# Fitting a helical minibinder to a CBS domain-containing protein

This site on a CBS domain-containing protein from a Saprospirales bacterium posed a mixed chemical problem. Aromatic rings and aliphatic side chains formed its middle, while an arginine lay at one end and acidic residues at the other. A binder had to cover the greasy surface without burying polar groups that lacked partners.

Target sequence: MYNCASDPVSKIMTSDVICVSPNQTMEEVERVFNENAINHLPVVNENREILGMVSKSDVYKVSYGLSVFHNRYKKVYNQSLFRSLLVSDVMTENVASLSKDKSIGVAIGIFKENLFRALPIVEDKVVVGIVTPIDIISKCVAP

Starting binder, 66 residues: SRERDRREYLRALAEFLAAQDRFLEREDRAEETGDDDDDEEYRLIERIVKAHVDLFRAQMKFIRSQ

In silico complex, binder last:
Amino acid sequence: MYNCASDPVSKIMTSDVICVSPNQTMEEVERVFNENAINHLPVVNENREILGMVSKSDVYKVSYGLSVFHNRYKKVYNQSLFRSLLVSDVMTENVASLSKDKSIGVAIGIFKENLFRALPIVEDKVVVGIVTPIDIISKCVAP
Amino acid sequence: SRERDRREYLRALAEFLAAQDRFLEREDRAEETGDDDDDEEYRLIERIVKAHVDLFRAQMKFIRSQ
């Protein structure tokens, strides 16, 4: 781990990142999570500039709302709720981001001081990648 | 203001709980009579969903305010 701390985050980031817009529904977000092996989605504007983040745990929090429904209605209720909620209703705003040229050591520092599980990597606010603590662990372990 | 946002959040919570209570009352009547009106049940569910969305929005507005 320490042996790549001076390397740029771009070396370990996922560069083919899936993003969503604030106007998309949480149903669309749930589908993206179900179809991909990912846990976080940057939320971007029309220019792919970072606005926020939505996570798989955010989907679970919506699912476990203050509901008294029996199993008979849970599926119908959750489907209707997810079709009605927008990404902007759920997303975390004011997320930390990091320039692609900054070091993995800076990213580690951000993860240690915050409970973030993912860090959007940007070039002039435009999302160009995403890094997770797992990316650091799996890609910085010495051969 | 933060106080106005707090009042709106609490009002939205009360409306959400009231919508749930109306649905539970309907379910109790249906169980007692054996009568099942699917259209009424789905309309009540839609009202709860709308109240839940309003609650999420009010909660987030309050959290984001200073």
């Amino acid at each position: 781990m320490y042996n790549c701390a001076s390397d740029p985050v771009s070396k370990i980031m996922t560069s083919d990142v899936i993003c969503v817009s604030p106007n998309q529904t949480m149903e669309e977000v749930e589908r993206v999570f179900n179809e991909n092996a990912i846990n976080h989605l940057p939320v971007v504007n029309e220019n792919r500039e970072i606005l926020g983040m939505v996570s798989k745990s955010d989907v679970y929090k919506v699912s476990y709302g203050l509901s008294v429904f029996h199993n008979r209605y849970k599926k119908v209720y959750n489907q209707s709720l997810f079709r009605s909620l927008l990404v902007s209703d759920v997303m975390t705003e004011n997320v930390a981001s990091l320039s692609k040229d900054k070091s993995i050591g800076v990213a580690i520092g951000i993860f240690k001081e915050n409970l973030f599980r993912a860090l959007p990597i940007v070039e002039d606010k435009v999302v160009v990648g995403i890094v997770t603590p797992i990316d650091i662990i799996s890609k910085c372990v010495a051969p | 203001s933060r106080e106005r946002d707090r009042r709106e959040y609490l009002r939205a919570l009360a409306e959400f709980l009231a919508a749930q209570d109306r649905f539970l009352e309907r379910e109790d009547r249906a169980e007692e009579t054996g009568d099942d009106d699917d259209d009424e049940e789905y309309r009540l569910i839609e009202r709860i969903v709308k109240a839940h969305v309003d609650l999420f929005r009010a909660q987030m507005k309050f959290i984001r305010s200073q």

All structures and effects on binding described here came from computation, and none was measured in an experiment.

In the starting model, the binder's second helix laid I45, I48, V49, H52, V53 and F56 along a strip that included target Y73, Y77, L81 and L85. Its first helix contributed F23 and L24. Acidic binder residues met target R72, while binder R57 and R64 paired with target D89 and E93. Each trial made one or more swaps in the working design, the best binder so far, and only swaps that yielded a predicted improvement were carried forward.

## Trial 1: L to E at position 24, Y to M at position 42

The variant with E24 and M42 was predicted to keep about the same affinity. Binder L24 had rested against target V68, and binder Y42 against target V76. Glutamate found no lasting partner, methionine only grazed V76, and binder D38 lost its salt bridge to target R72. These contacts appeared dispensable, but the swaps were not adopted.

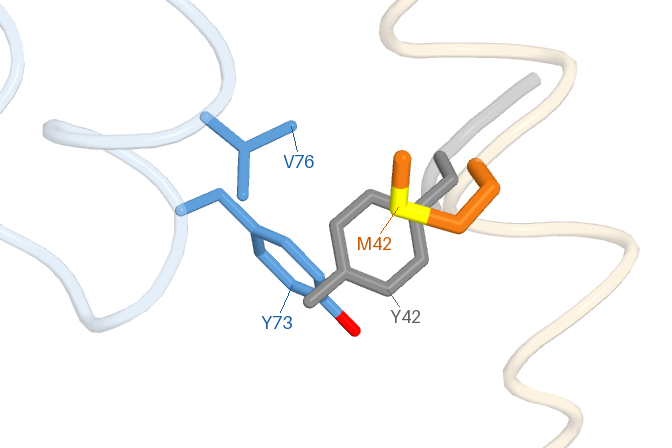
Y to M at position 42 near target Y73 and V76, with the old side chain gray, the new one orange and target residues blue. These views use one predicted model apiece and draw its polar contacts as dashes; a bond that most other predictions lack is treated as absent in the text.

## Trial 2: D to S at position 36

Carrying serine at position 36, the binder was essentially unchanged in predicted binding. The aspartate, in the loop between the helices, had formed a salt bridge with target R72, whereas serine made no persistent contact. Binder D38 and E41 also paired with that arginine, which may have made D36 redundant. The working design stayed the same.

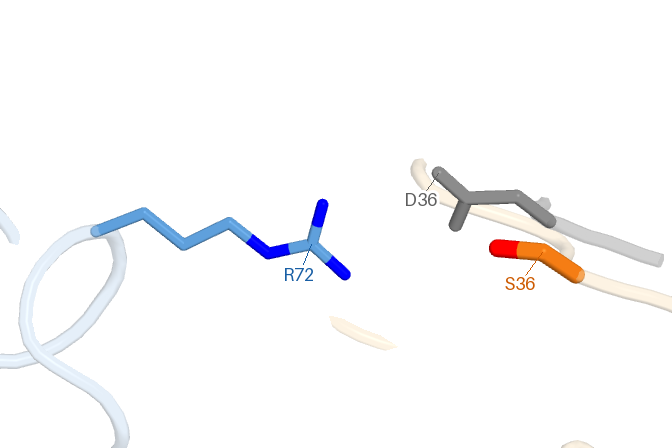
D to S at position 36, beside target R72.

## Trial 3: F to S at position 16, V to I at position 49

Given S16 and I49, the variant was expected to fall short of the working design in binding the target. Binder F16 had only brushed target Y77, while V49 had nestled among target Y77, S80 and L81. The variant could not be placed reliably, so its contacts offered no explanation. Isoleucine may have crowded a snug site, or losing phenylalanine may have loosened the binder's own core.

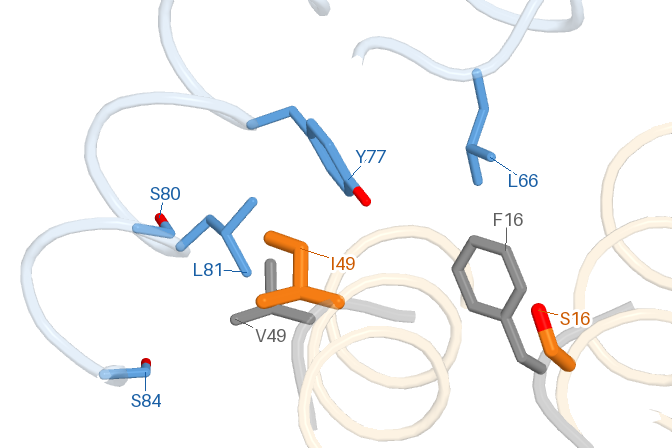
V to I at position 49 and F to S at position 16, with target Y77, S80 and L81.

## Trial 4: L to I at position 13, I to W at position 45, V to L at position 53

Together, I13, W45 and L53 were predicted to leave the binder far less able to bind. Binder L13 had no regular target partner, but I45 had touched target F69, Y73 and Y77, and V53 had met target L85. No dependable arrangement of the new complex emerged. Forcing tryptophan among the aromatic rings was a plausible cause, though the swaps were not separated.

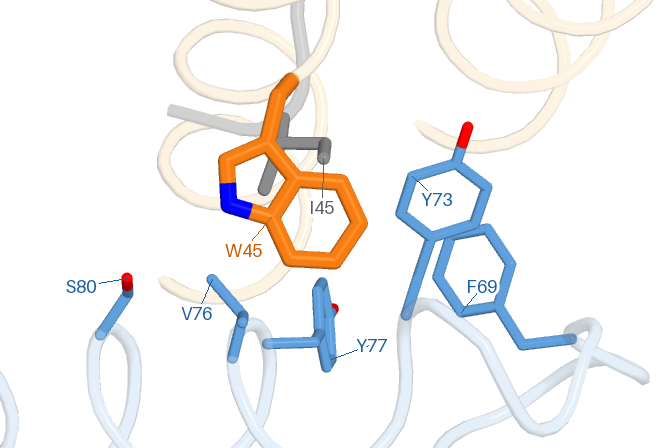
I to W at position 45, among target F69, Y73 and Y77.

## Trial 5: H to F at position 52

The F52 variant lost predicted affinity. Binder H52 had hydrogen-bonded to target Y77 and leaned against target L81. Phenylalanine offered a ring without the nitrogens needed for that bond. The variant's placement was uncertain, but this single swap suggested that the tyrosine hydroxyl was better served by a polar neighbor. The starting binder remained the working design.

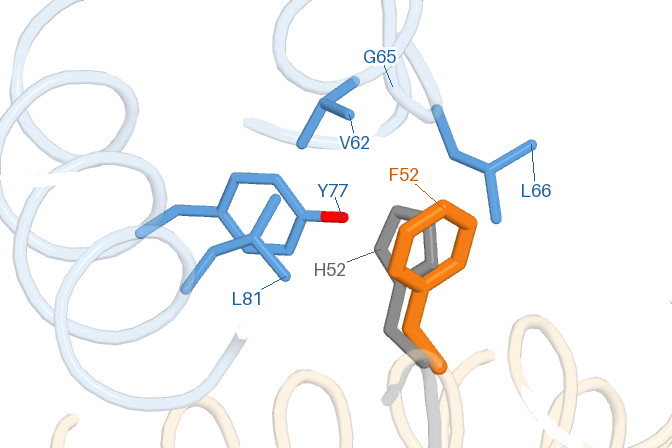
H to F at position 52, near target L66, Y77 and L81.

## Trial 6: Q to R at position 20, I to T at position 48, H to Q at position 52

Carrying R20, T48 and Q52, the binder improved in predicted binding and became the working design. Glutamine preserved both of histidine's roles, bonding to target Y77 and lying against L81. The smaller threonine stayed on target Y77 but let go of F69, and position 20 only skimmed the target before and after.

Elsewhere, binder E27 gained a hydrogen bond to target N71, binder E41 lost one to target Y73, and binder I45 left target F69. A flexible amide may have suited position 52, but the gain belonged to the three swaps together.

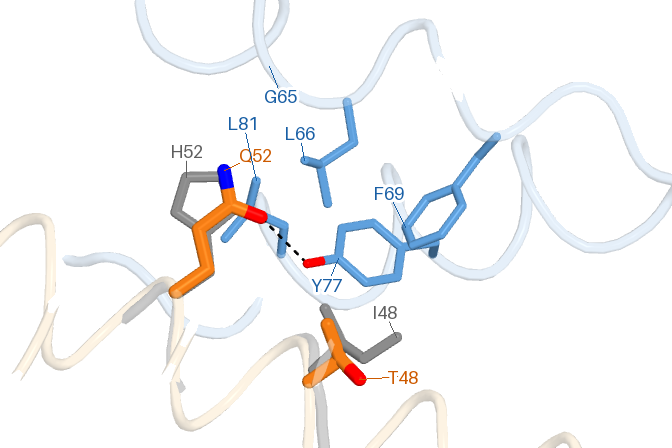
H to Q at position 52 and I to T at position 48, with target F69, Y77 and L81.

## Trial 7: L to E at position 24

Given glutamate at position 24, the variant was expected to roughly equal the working design in binding. Leucine had by now settled against target F69, whereas glutamate only grazed target V68. Binder T48 picked up contact with F69, perhaps offsetting the loss. As in the first trial, this position tolerated a charge, and L24 was retained.

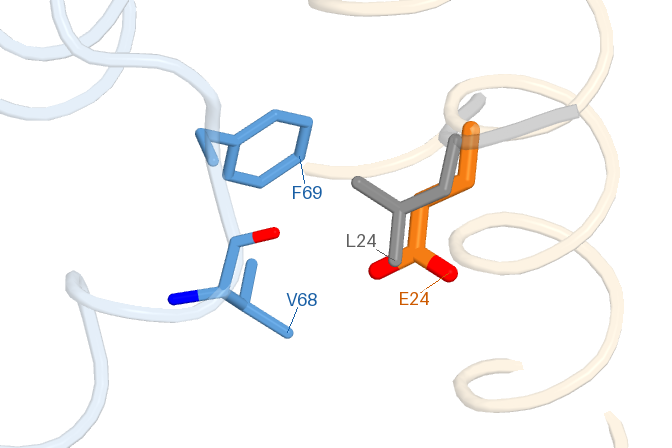
L to E at position 24, beside target V68 and F69.

## Trial 8: E to L at position 27

Leucine at position 27 was predicted to leave the binder better able to bind. On the first helix, glutamate had hydrogen-bonded to target N71; leucine instead lay against both N71 and target Y73. Binder D38 also came against Y73, while binder D36 lost its salt bridge to target R72. Covering the ring with a nonpolar side chain probably repaid more than polar contacts for which water competed. L27 joined the working design.

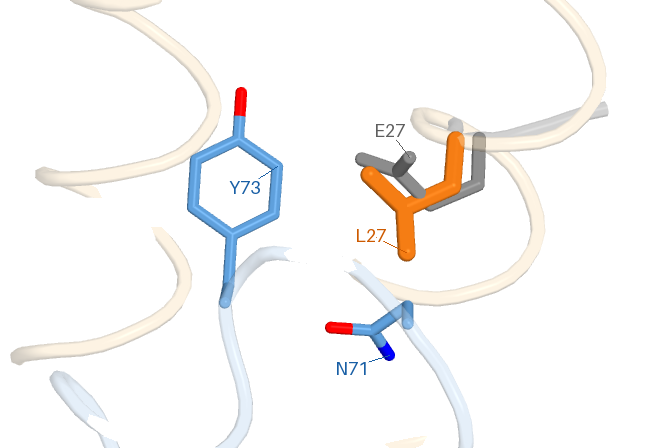
E to L at position 27, beside target N71 and Y73.

## Trial 9: L to T at position 27, E to D at position 41, F to L at position 56

The variant with T27, D41 and L56 lost modelled affinity. Threonine kept contact with target Y73 but not N71, and leucine at 56 exchanged target V62 for L66 while staying on L85. Aspartate, like the glutamate before it, touched target Y73, and it added a hydrogen bond there and a salt bridge to target R72. Extra polar links thus did not ensure a gain, possibly because nonpolar packing suffered.

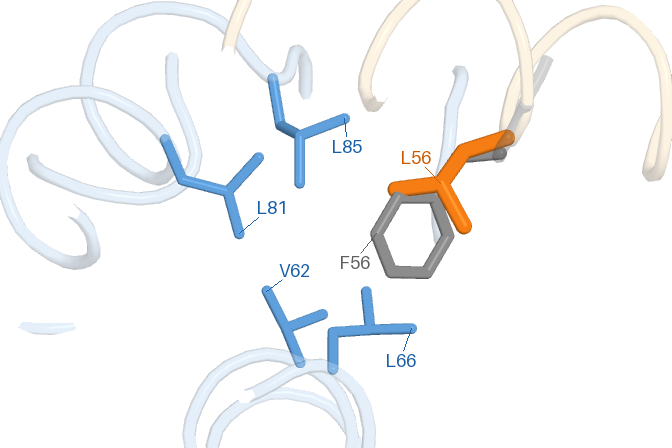
F to L at position 56, with target V62, L66 and L85.

## Trial 10: Y to W at position 42, I to R at position 45

Carrying W42 and R45, the binder was severely impaired in predicted binding. Tryptophan gave up the tyrosine's hold on target Y73 and V76. Arginine reached target V76 and Y77 but lacked isoleucine's contact with Y73. Binder F23 and D38 also lost interactions with that ring. Uncovering it probably cost more than a new hydrogen bond from binder E46 to target S80 returned.

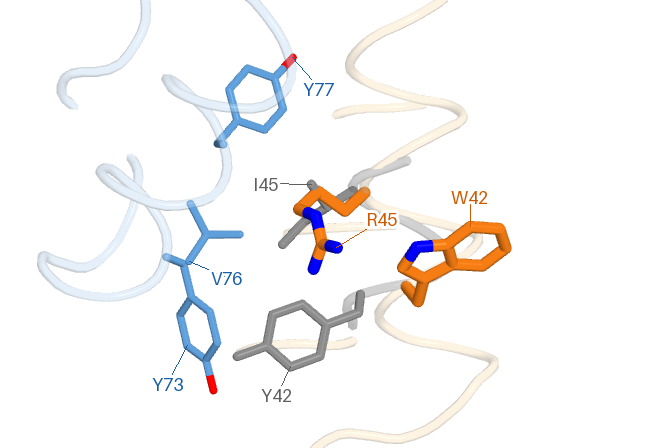
I to R at position 45 and Y to W at position 42, with target Y73, V76 and Y77.

## Trial 11: R to E at position 20, I to F at position 45, V to F at position 49

Given E20, F45 and F49, the variant was expected to fall far short of the working design in binding. Binder R20 had lain against target F69, while I45 and V49 had flanked target Y77. The new complex was too uncertain to interpret. Rigid rings may have overfilled spaces suited to compact side chains, although the charge reversal could also have mattered.

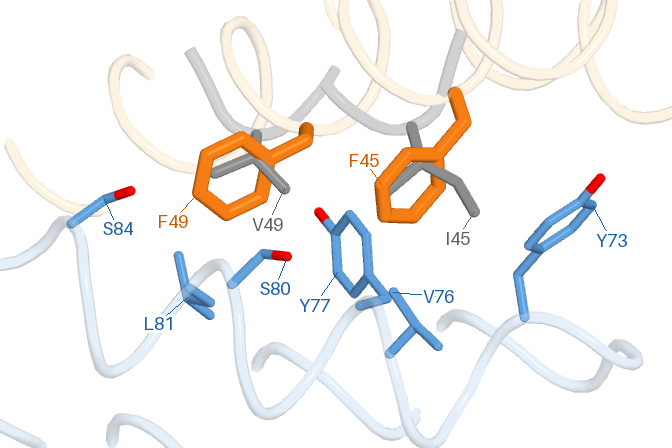
V to F at position 49 and I to F at position 45, with target Y73, Y77, S80 and L81.

## Trial 12: F to W at position 23, M to W at position 60

Tryptophans at positions 23 and 60 were predicted to leave the binder less able to bind. Position 23 kept target F69 but shifted from Y73 to Y77. Binder M60 had lightly touched target D89, V90 and M91, and W60 brushed only D89. Nearby, binder R64 lost its hydrogen bonds to the backbone of target S88 and M91. Either bulky ring may have disturbed the fit.

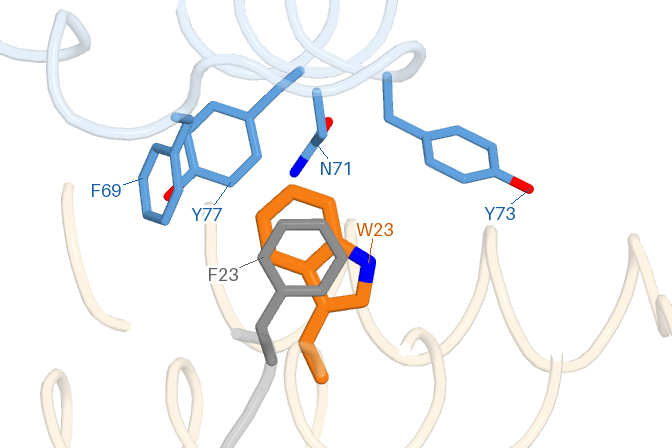
F to W at position 23, among target F69, Y73 and Y77.

## Trial 13: R to F at position 64

The F64 variant roughly kept its computed affinity. Near the end of the second helix, arginine had bonded to the backbone of target S88 and M91 and formed a salt bridge with target E93. Phenylalanine held none of these. The links may have been worth little, or been offset as binder Q52 and F56 engaged target L66 and binder T48 met target F69. R64 stayed.

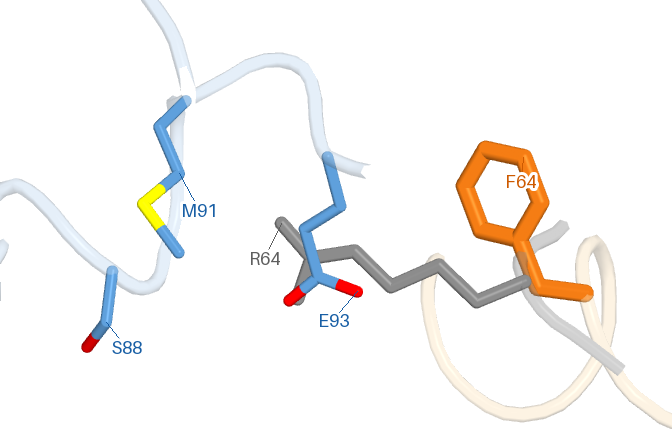
R to F at position 64, near target S88, M91 and E93.

## Trial 14: F to M at position 23, I to E at position 45, R to K at position 64

Carrying M23, E45 and K64, the binder was greatly weakened in predicted binding. Binder F23 and I45 had engaged the target's aromatic cluster, and R64 its acidic end. No trustworthy model showed what replaced those contacts. Glutamate was the likeliest suspect, since burying it against target Y73 and Y77 would strip water from a charge.

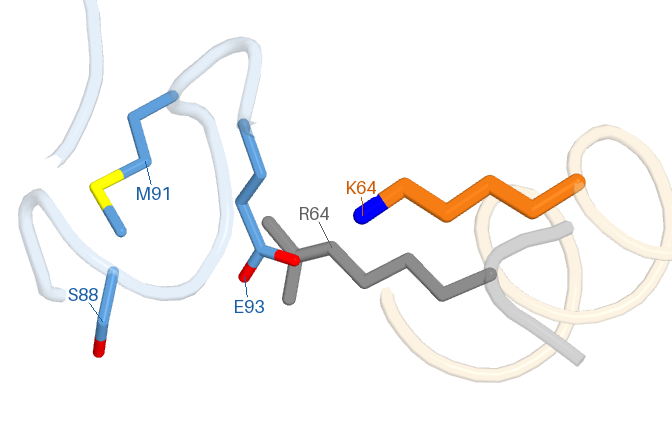
R to K at position 64, near target S88, M91 and E93.

## Trial 15: F to M at position 23, Y to F at position 42

Given M23 and F42, the variant was expected to bind about as well as the working design. Methionine stayed on target F69 and traded Y73 for Y77. Phenylalanine covered target Y73 and V76 as tyrosine had, suggesting that the hydroxyl was unnecessary. Neither swap was kept, but the tolerance of M23 strengthened the suspicion of E45 in the previous trial.

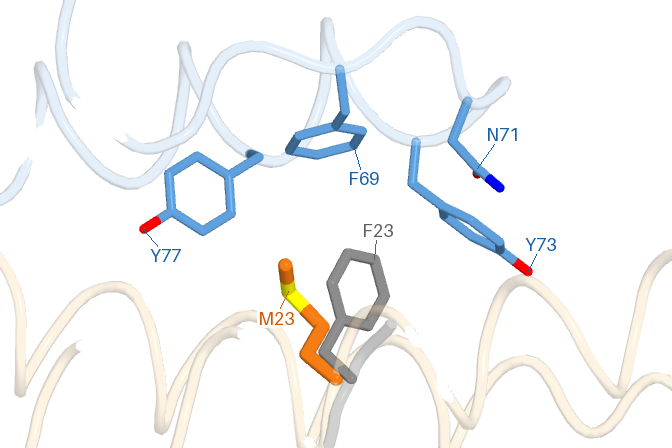
F to M at position 23, among target F69, Y73 and Y77.

## Trial 16: E to I at position 41, M to Q at position 60

Together, I41 and Q60 were predicted to leave the binder better able to bind, and both entered the working design. Isoleucine lay against target Y73 as glutamate had, but without a charge. Where methionine had made only glancing contact, glutamine hydrogen-bonded to the backbone of target S88 and M91 and rested against D89.

Meanwhile, binder F23 moved from target Y73 to Y77, and binder R64 lost its bond to target M91. Each swap plausibly matched its surroundings, with hydrocarbon on a ring and an amide beside exposed backbone, but neither was tested alone.

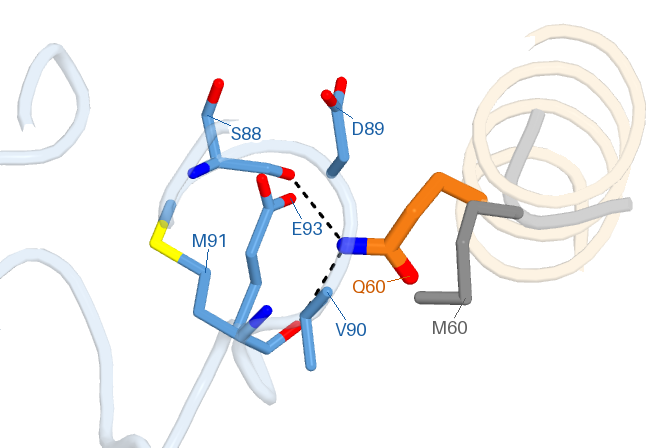
M to Q at position 60, with target S88, D89 and M91.

## Trial 17: E to R at position 31, D to E at position 36, F to V at position 56

The variant with R31, E36 and V56 kept about the same predicted affinity and was not adopted. Position 31 had no lasting partner in either form, while the longer E36 turned a faint contact with target R72 into a salt bridge. Valine retained target L85 but lost V62, whose backbone bonded to binder Q52 instead. Gains and losses may have cancelled.

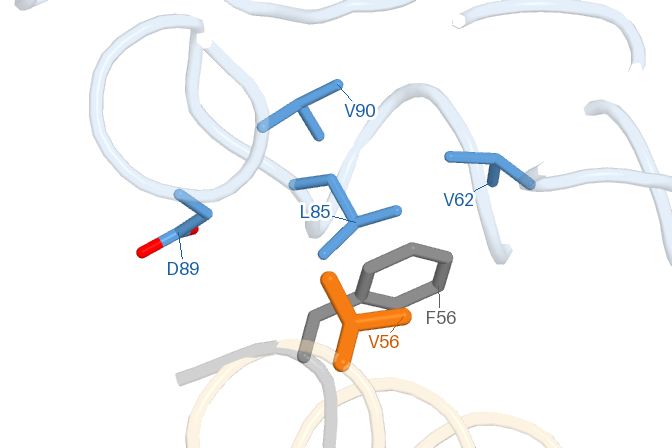
F to V at position 56, near target V62 and L85.

## The final design

The best design overall came from trial 16 and was predicted to bind far better than the start. It carried R20, T48 and Q52 from trial 6, L27 from trial 8, and finally I41 and Q60, and its interface was modelled with confidence.

Final sequence: SRERDRREYLRALAEFLAARDRFLERLDRAEETGDDDDDEIYRLIERTVKAQVDLFRAQQKFIRSQ

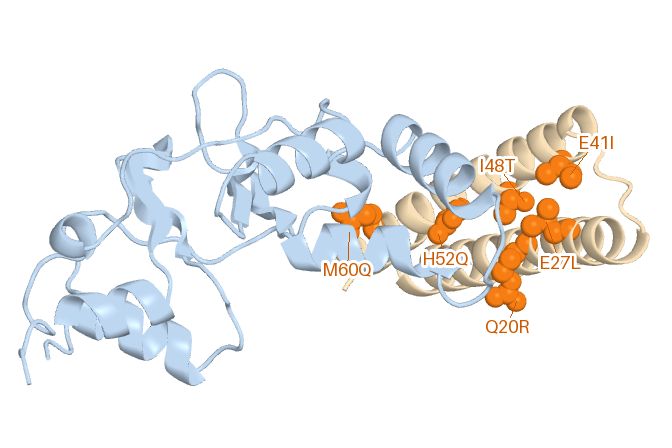
The final complex, with the target pale blue, the binder pale orange and side chains that differ from the start as orange spheres.

## What this target wanted from a binder

The predictions favored nonpolar cover for target Y73 and Y77. Compact binder I45 and V49 sat at the center, joined by L27, I41 and a phenylalanine or tyrosine at 42. Position 23 accepted phenylalanine or methionine, while binder V53 and F56 continued the cover onto target L85. Among the adopted swaps, only leucine at 27 showed its benefit in isolation.

Polar side chains were favored where they had specific partners: glutamine at 52 for target Y77, and glutamine at 60 for the backbone of target S88 and M91. The salt bridges from binder positions 36 and 64 appeared expendable, while the one from binder R57 to target D89 was never tested.

The predictions argued against removing hydrogen-bonding ability at 52 and, above all, against bulk or charge at 45. Every variant with W, F, R or E there fared far worse, although each carried other swaps. Larger residues at 49 and tryptophans at 23, 42 or 60 were also disfavored, with the same caveat.